Engineer: The target is a DNA-binding response regulator from Bacteroidia, possibly one domain of it: MARSTILIAENSCIIRKGLRSILQNLENSEVIQLIDDKEDVCKIVTKSKPDILIINPNMLPGDCLDVKKELFATNKLSLVLISDKKNIEKELKADAYINYSDGQNAILDKLQEILNKKNKSVHADKSSETISSREKNILKHIALGLTNKEIADQLFISIHTVVTHRKNITQKLGIKSVSGLTVYAILHNLISMDEVK

The starting minibinder is: SRRLLERFKRQAYREPAGAVLRGRFYLLYFARTDEELFREAAEWLAAFSREQAEYGRGLSRRQRREFRQMARVAQHLLRQLEAEEAAAQ

This is the structural model for those sequences.
């Protein structure tokens, strides 16, 4: 029985605790983390890959119209905005909208609808978008600037095998350039900015 | 897409403290969608980051270090693009 994972990002301690308490009544789900610092949001979402992100828009960077594409580069994440602002749906695209004034049942109904939609779309796409541990290791060396020959020598594999892994990484990530792969590696903590010359 | 790059630039001036993190996300997005905009974003970010590291007001020592790192990373990305273009010749 796979449980849907939920992240909550909200500055207000009272709102975070209240929302977590309400969500204890949500079936087949688990709140895996609470985030109170907007500088942590992108890192934590990328690392934990939750099914649902409930976030106050004031914790999002910039003026984004399509948060899932512009910030997280994914359509698998269900985005739920929580705020006290009126008409936020006219300003920012999301899968659901919770107002601070919503009652417990309204909040649960909105989230249950999201969970029901996710179950229906499970049959639509099962593409393997996660890269393997071997592919991550190769990607790290690519980002550090090693040639295919240098990677092959360090990992004790053939150059042909390196080329095959690079092709698979490019295909899985939708990134064709070495420079794009470098940005991906930094953003996903496979290397640090300090390791880049 | 060019609209997204201009939005990023405006936001970077309004809130410099978050520009390094936002810049990395925009670079990743353009790496998947538009290589010319990726190059433009990297060039702009290199210049903007150097400016903030040397002359930015109200930045902590950590923030200045992050801008120096971002400038170095952006230049590295540009060198990788140049090398790939040269190899395609």
């Amino acid at each position: 029985m796979a449980r849907s994972t939920i992240l909550i990002a909200e500055n207000s301690c009272i709102i975070r605790k209240g929302l977590r308490s309400i969500l204890q009544n949500l079936e087949n789900s688990e709140v895996i983390q609470l985030i109170d610092d907007k500088e942590d949001v992108c890192k934590i979402v990328t690392k934990s890959k939750p099914d649902i992100l409930i976030i106050n828009p004031n914790m999002l960077p910039g003026d984004c119209l399509d948060v899932k594409k512009e910030l997280f580069a994914t359509n698998k994440l269900s985005l739920v905005l929580i705020s006290d602002k009126k008409n936020i749906e006219k300003e920012l695209k999301a899968d659901a909208y919770i107002n601070y004034s919503d009652g417990q049942n309204a909040i649960l109904d909105k989230l249950q609808e999201i969970l029901n939609k996710k179950n229906k779309s499970v049959h639509a796409d099962k593409s393997s978008e996660t890269i393997s541990s071997r592919e991550k290791n190769i990607l790290k060396h690519i980002a550090l600037g090693l040639t295919n020959k240098e990677i092959a020598d360090q990992l004790f594999i053939s150059i042909h095998t390196v080329v095959t892994h690079r092709k698979n990484i490019t295909q899985k990530l939708g990134i064709k350039s070495v420079s794009g792969l470098t940005v991906y590696a930094i953003l996903h903590n496979l290397i640090s900015m300090d390791e880049v010359k | 897409s060019r609209r997204l790059l201009e939005r990023f630039k405006r936001q970077a001036y309004r809130e410099p403290a978050g520009a390094v993190l936002r810049g990395r996300f925009y670079l990743l997005y353009f790496a998947r969608t538009d290589e010319e905009l990726f190059r433009e974003a990297a060039e702009w970010l290199a210049a903007f980051s150097r400016e903030q590291a040397e002359y930015g007001r109200g930045l902590s020592r950590r923030q200045r270090r992050e801008f120096r790192q971002m400038a170095r990373v952006a230049q590295h990305l540009l060198r990788q693009l140049e090398a790939e273009e040269a190899a395609a010749q």

All structures and binding effects here are computed rather than measured, so they may be mistaken.

Is predicted binding gained or reduced with the binder substitutions H76F+L77I?

Analyst: Greatly reduced, so the starting design stays the baseline. In helix 4, H76 rests against target V196, and L77 against target S179, T182 and V183. The variant has no reliable placement on the target, and neither substitution can be blamed alone.

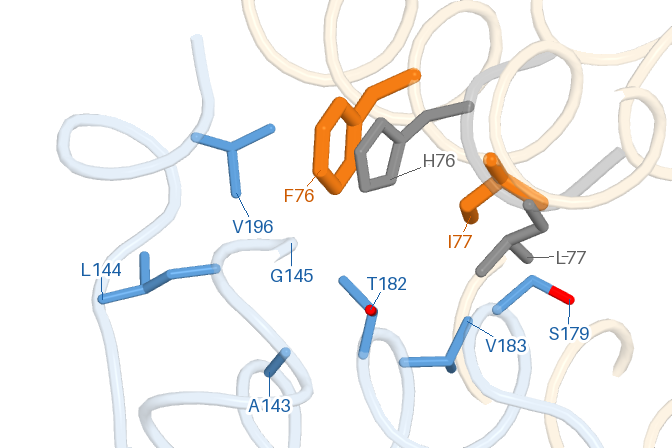
H76F+L77I near target T182, V183 and V196, with old side chains gray, new ones orange and target residues blue. In every panel, a dashed line is a polar contact in that particular model; some don't hold up in repeat predictions, and the text doesn't count them.

Engineer: Could R3M cost the binder some of its grip?

Analyst: No, the predicted grip stays about as before. Neither side chain makes lasting target contact from this helix 1 position. Binder R22 loses its contact with target P61 at no apparent cost. The baseline stands.

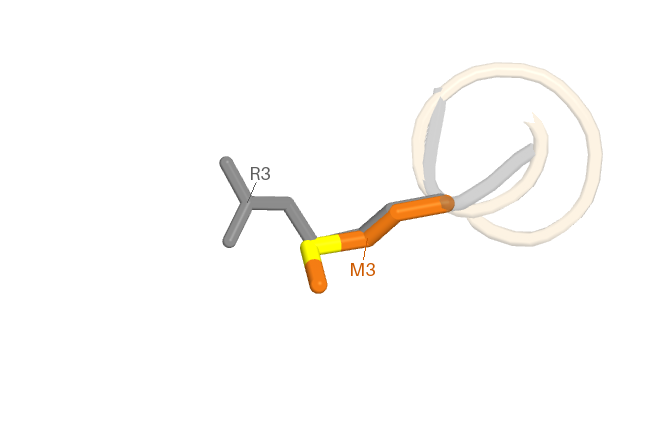
R3M, with the old binder laid onto the new pose and no target residue close enough to draw.

Engineer: Is Q11A something I'd regret ordering?

Analyst: Not really; expected binding is essentially unchanged. Q11, in helix 1, only grazes target G62 and D63, so alanine probably gives up little by losing touch. Q11 stays.

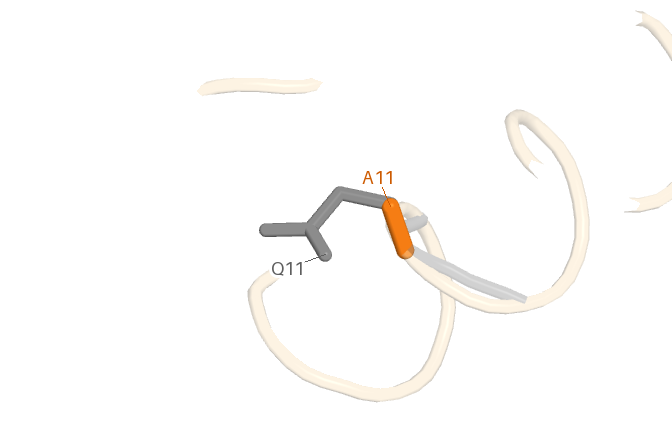
Q11A, with the old binder overlaid on the new pose and no target residue near enough to show.

Engineer: In the model, does F38W+H76F tighten or loosen the complex?

Analyst: It loosens the modelled complex severely and is dropped. F38, in helix 3, lies against target S179, G180 and V183, and H76 against target V196, but the variant finds no convincing binding position. H76F is a suspect, since both failed pairs share it, though neither isolates it.

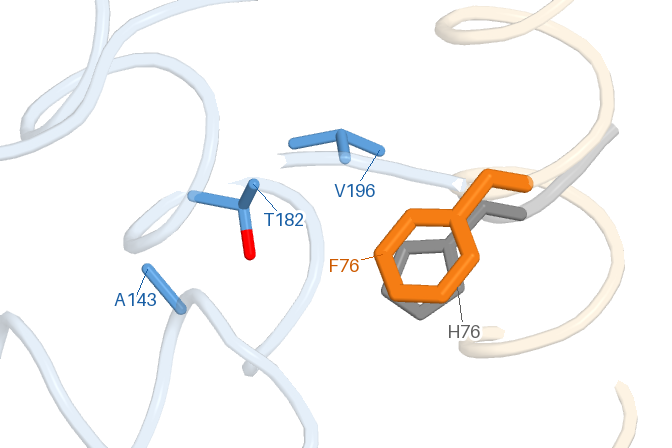
H76F near target A143, T182 and V196.

Engineer: Is binding gained or reduced with L21Q+F25M?

Analyst: Gained, in the prediction, and the pair enters the baseline. Both sit in helix 2. Position 21 touches target C42 before and after. Position 25 keeps target C42 and L71 while trading L187 for F72. Flexible methionine may fit this hydrophobic patch better, but the credit belongs to the pair.

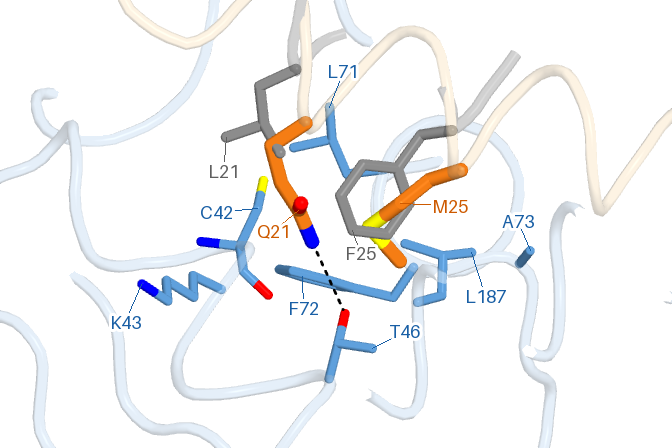
L21Q+F25M near target C42, L71, F72 and L187.

Engineer: Could M25L weaken that grip?

Analyst: No, the computed grip is about the same, and M25 stays. Leucine keeps target L71 and exchanges C42 and F72 for P61 and L187. The site seems to accept different nonpolar side chains of moderate size.

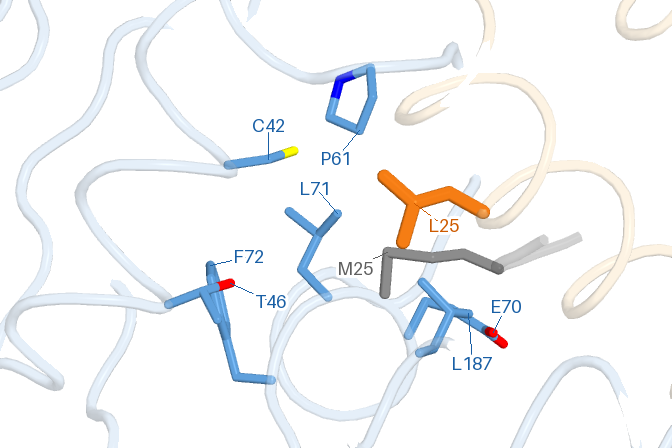
M25L near target C42, P61, L71, F72 and L187.

Engineer: Would I regret ordering L28I?

Analyst: Probably; predicted binding gets worse, so L28 stays. From helix 2, leucine nestles against target I175, Y184 and L187. Isoleucine trades I175 for V183, perhaps because it branches nearer the backbone. Binder Y26 and R32 gain contacts, but binder R24 leaves target L187 and M193, and binder H76 loses a hydrogen bond to target A143.

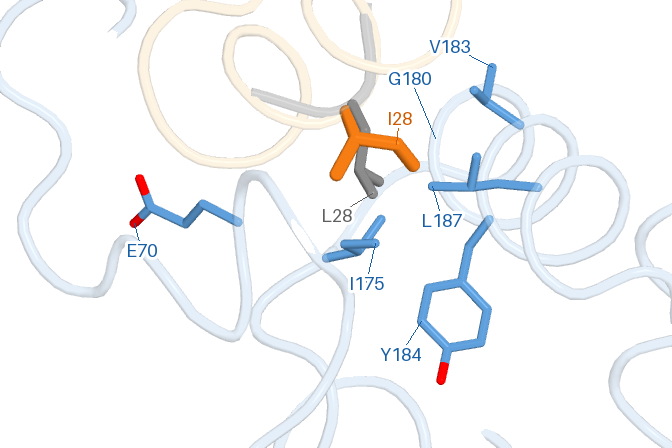
L28I near target I175, V183, Y184 and L187, with the old binder laid onto the new pose.

Engineer: Does R24Y tighten or loosen the modelled complex?

Analyst: Neither; it is about unchanged in the model. R24, in helix 2, lies along target L187 and M193. Tyrosine adds target V183 and I186, yet broader contact brings no clear benefit. The baseline keeps arginine.

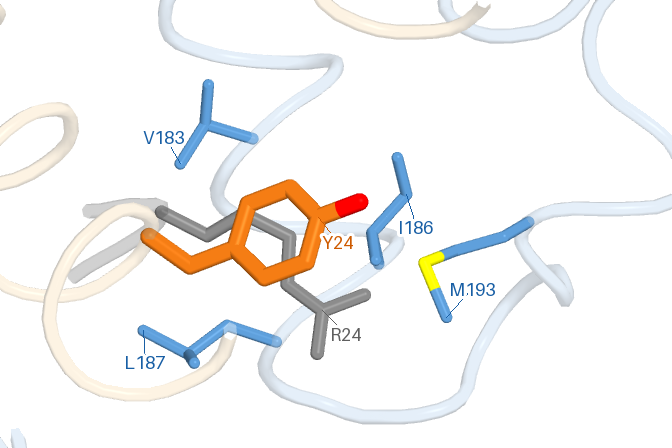
R24Y near target V183, I186, L187 and M193.

Engineer: Do we gain or lose binding with R22K?

Analyst: Neither, by the prediction, so R22 stays. Arginine reaches from helix 2 to target P61, while lysine has no stable partner. That contact appears dispensable.

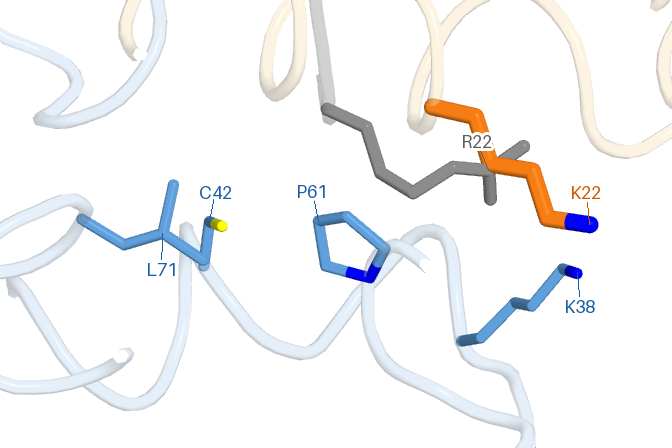
R22K near target K38, C42, P61 and L71.

Engineer: Could Y29F+E84Y cost some grip?

Analyst: Yes, the predicted grip loosens, and the baseline holds. In helix 2, position 29 moves from target K69 to E70. In helix 4, E84 touches target S177 and V178 and hydrogen-bonds to the V178 backbone, all of which tyrosine gives up. That loss may outweigh a new hydrogen bond from the binder's L77 backbone to target S179, though Y29F could contribute too.

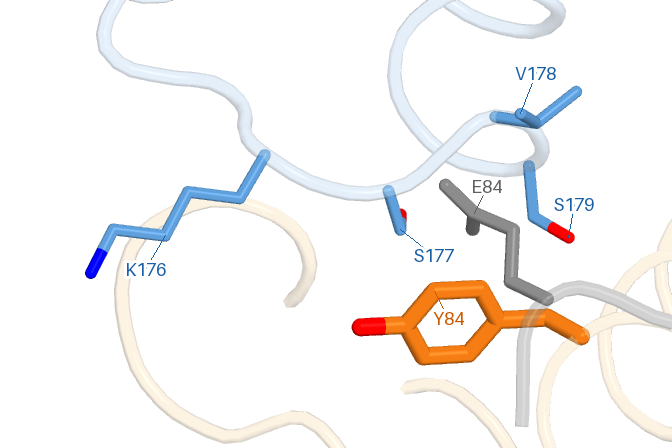
E84Y near target S177, V178 and S179.

Engineer: Is V73Y an order I'd regret, binding-wise?

Analyst: Probably; expected binding gets far worse, so V73 stays. This helix 4 valine sits among target I186, M193 and V196. Tyrosine swaps V196 for V183, and binder L28 also shifts from target I175 to V183. The ring is plausibly too bulky for this hydrophobic spot and disturbs packing farther away.

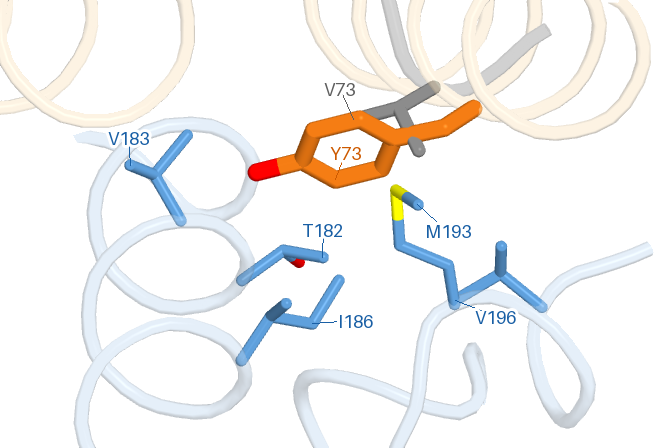
V73Y near target V183, I186, M193 and V196.

Engineer: In the model, does H76Y tighten or loosen the complex?

Analyst: It tightens the modelled complex and joins the baseline. Before this step, H76 touches target V196 and hydrogen-bonds to the backbone of target A143. Tyrosine keeps both, adding a hydrogen bond to the target's G145 backbone and packing against its T182 and K197. A ring with a polar tip seems to suit this site. Phenylalanine lacks that tip, which fits the H76F failures without proving their cause.

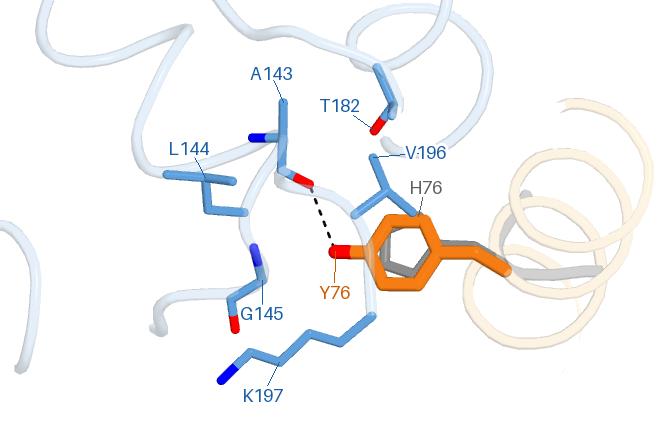
H76Y near target A143, G145, T182, V196 and K197.

Engineer: Is binding gained or reduced with L28Y?

Analyst: Predicted binding is reduced, and L28 stays. Tyrosine retains target I175, Y184 and L187 and adds A73, while binder Y76 loses target K197. The contacts don't clearly explain the decline, but together with L28I it suggests that leucine's shape matters.

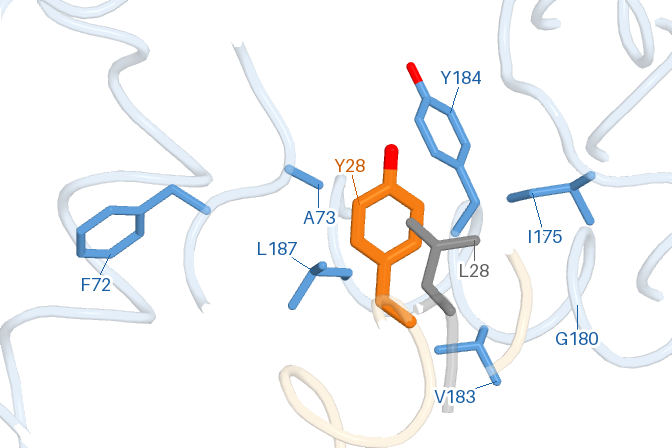
L28Y near target A73, I175, Y184 and L187.

Engineer: Could R7Q loosen the binder's hold?

Analyst: No, the computed hold is much as before. R7, in helix 1, forms salt bridges with target D63 and E70 and hydrogen-bonds to the D63 backbone. Glutamine merely brushes D63, and binder Y76 loses target K197. Water may compete for these polar groups, leaving their pairing worth little. The baseline keeps R7.

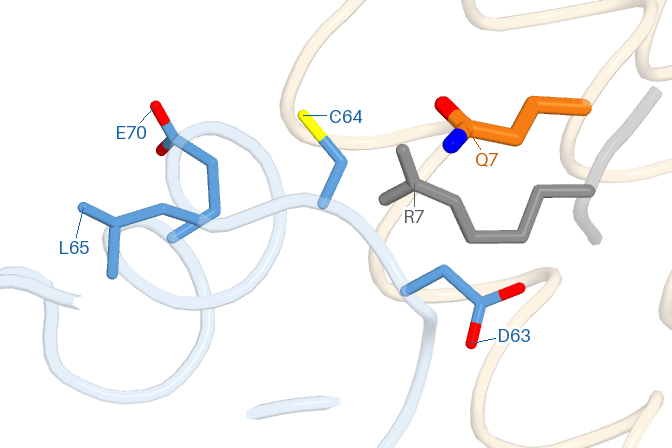
R7Q near target D63, C64 and E70.

Engineer: Would I be sorry to order M25W+R32S?

Analyst: Probably; predicted binding is far worse, and the pair is dropped. M25 touches target L187 in this baseline, and tryptophan adds T46 and F72. R32, also in helix 2, leans on target I175 and hydrogen-bonds to the target's L173 backbone, whereas serine hardly reaches G174 and I175. The binder also shifts on the target. Added bulk, lost reach or both could be responsible.

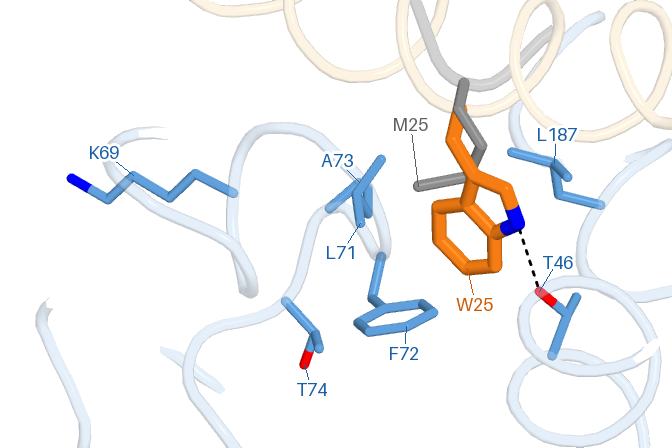
M25W near target T46, F72 and L187.

Engineer: Does V20I+A31R tighten or loosen the modelled complex?

Analyst: It loosens the modelled complex sharply, so the baseline stands. In helix 2, V20 touches target M193, and A31 skims target I175 and G180. The variant has no dependable docked arrangement. Arginine may lack room where alanine fits, but this step cannot separate that from V20I.

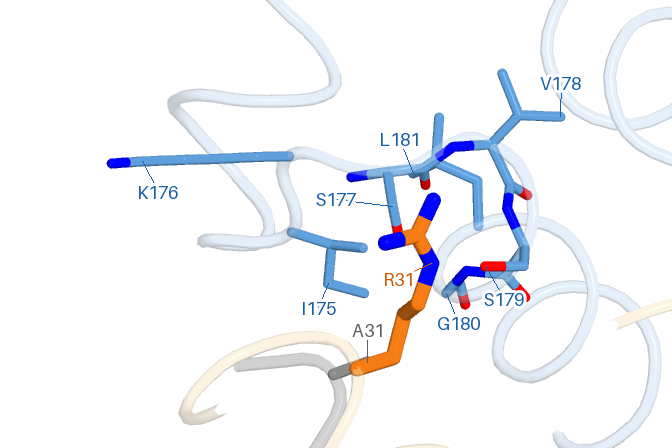
A31R near target I175 and G180, with the variant laid onto the earlier design's pose.

Engineer: Is binding gained or reduced with Q69L?

Analyst: Gained, by the prediction, making this the new baseline. In helix 4, Q69 touches target M193 and hydrogen-bonds to target D194. Leucine gives up that bond and packs against both. Binder R65 gains a salt bridge to D194, binder R72 switches from a salt bridge with D194 to a hydrogen bond with its backbone, and binder Y76 loses target K197. Leucine may improve nonpolar packing while the arginines satisfy the aspartate.

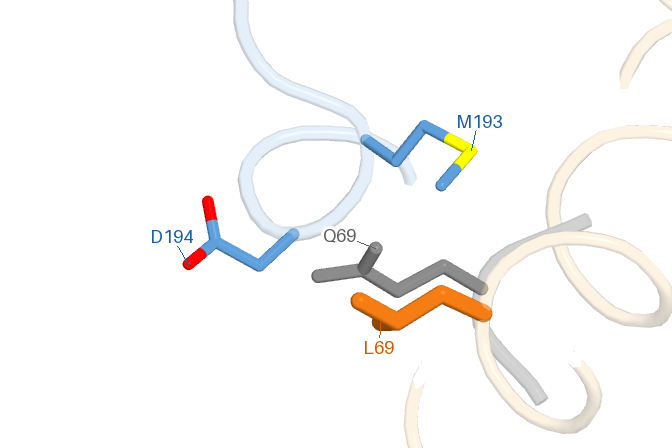
Q69L near target M193 and D194.

Engineer: Which design is best overall?

Analyst: The one carrying L21Q+F25M+Q69L+H76Y, predicted to bind far better than the start, with a confidently modelled interface: SRRLLERFKRQAYREPAGAVQRGRMYLLYFARTDEELFREAAEWLAAFSREQAEYGRGLSRRQRREFRLMARVAQYLLRQLEAEEAAAQ

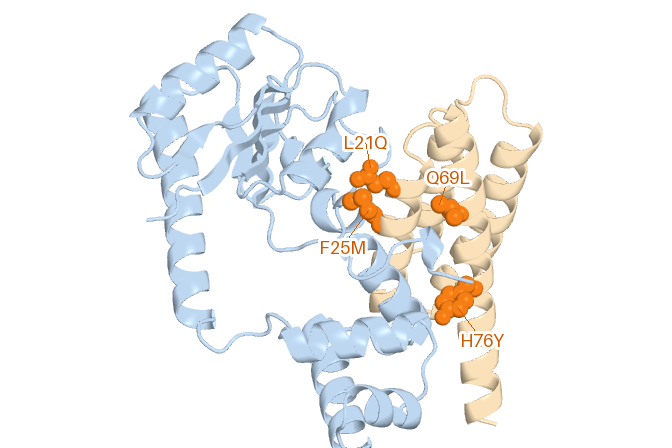
The final complex, with the target pale blue, the binder pale orange and side chains that differ from the start as orange spheres.

Engineer: What does this target want from a binder?

Analyst: The predictions favor well-fitted nonpolar side chains, mainly from helices 2 and 4, over target I175, V183, Y184, I186, L187, M193 and V196. On the binder, that means leucine at 28 and 69, compact valine at 73, and methionine or leucine at 25 alongside Q21. Binder V20, F38 and L77 also cover this surface, though no step tests them alone.

They also favor hydrogen bonds to the target's backbone, most clearly from binder Y76 to A143 and G145, and possibly from binder R32 to L173 and binder E84 to V178. Binder positions 3, 7, 11, 22 and 24 tolerate the substitutions tried.

The predictions argue against tyrosine at 73 and against isoleucine or tyrosine at 28. On the weaker evidence of paired substitutions, they also discourage extra bulk at 25, 31 or 38, and giving up the hydrogen bonds at 32, 76 or 84.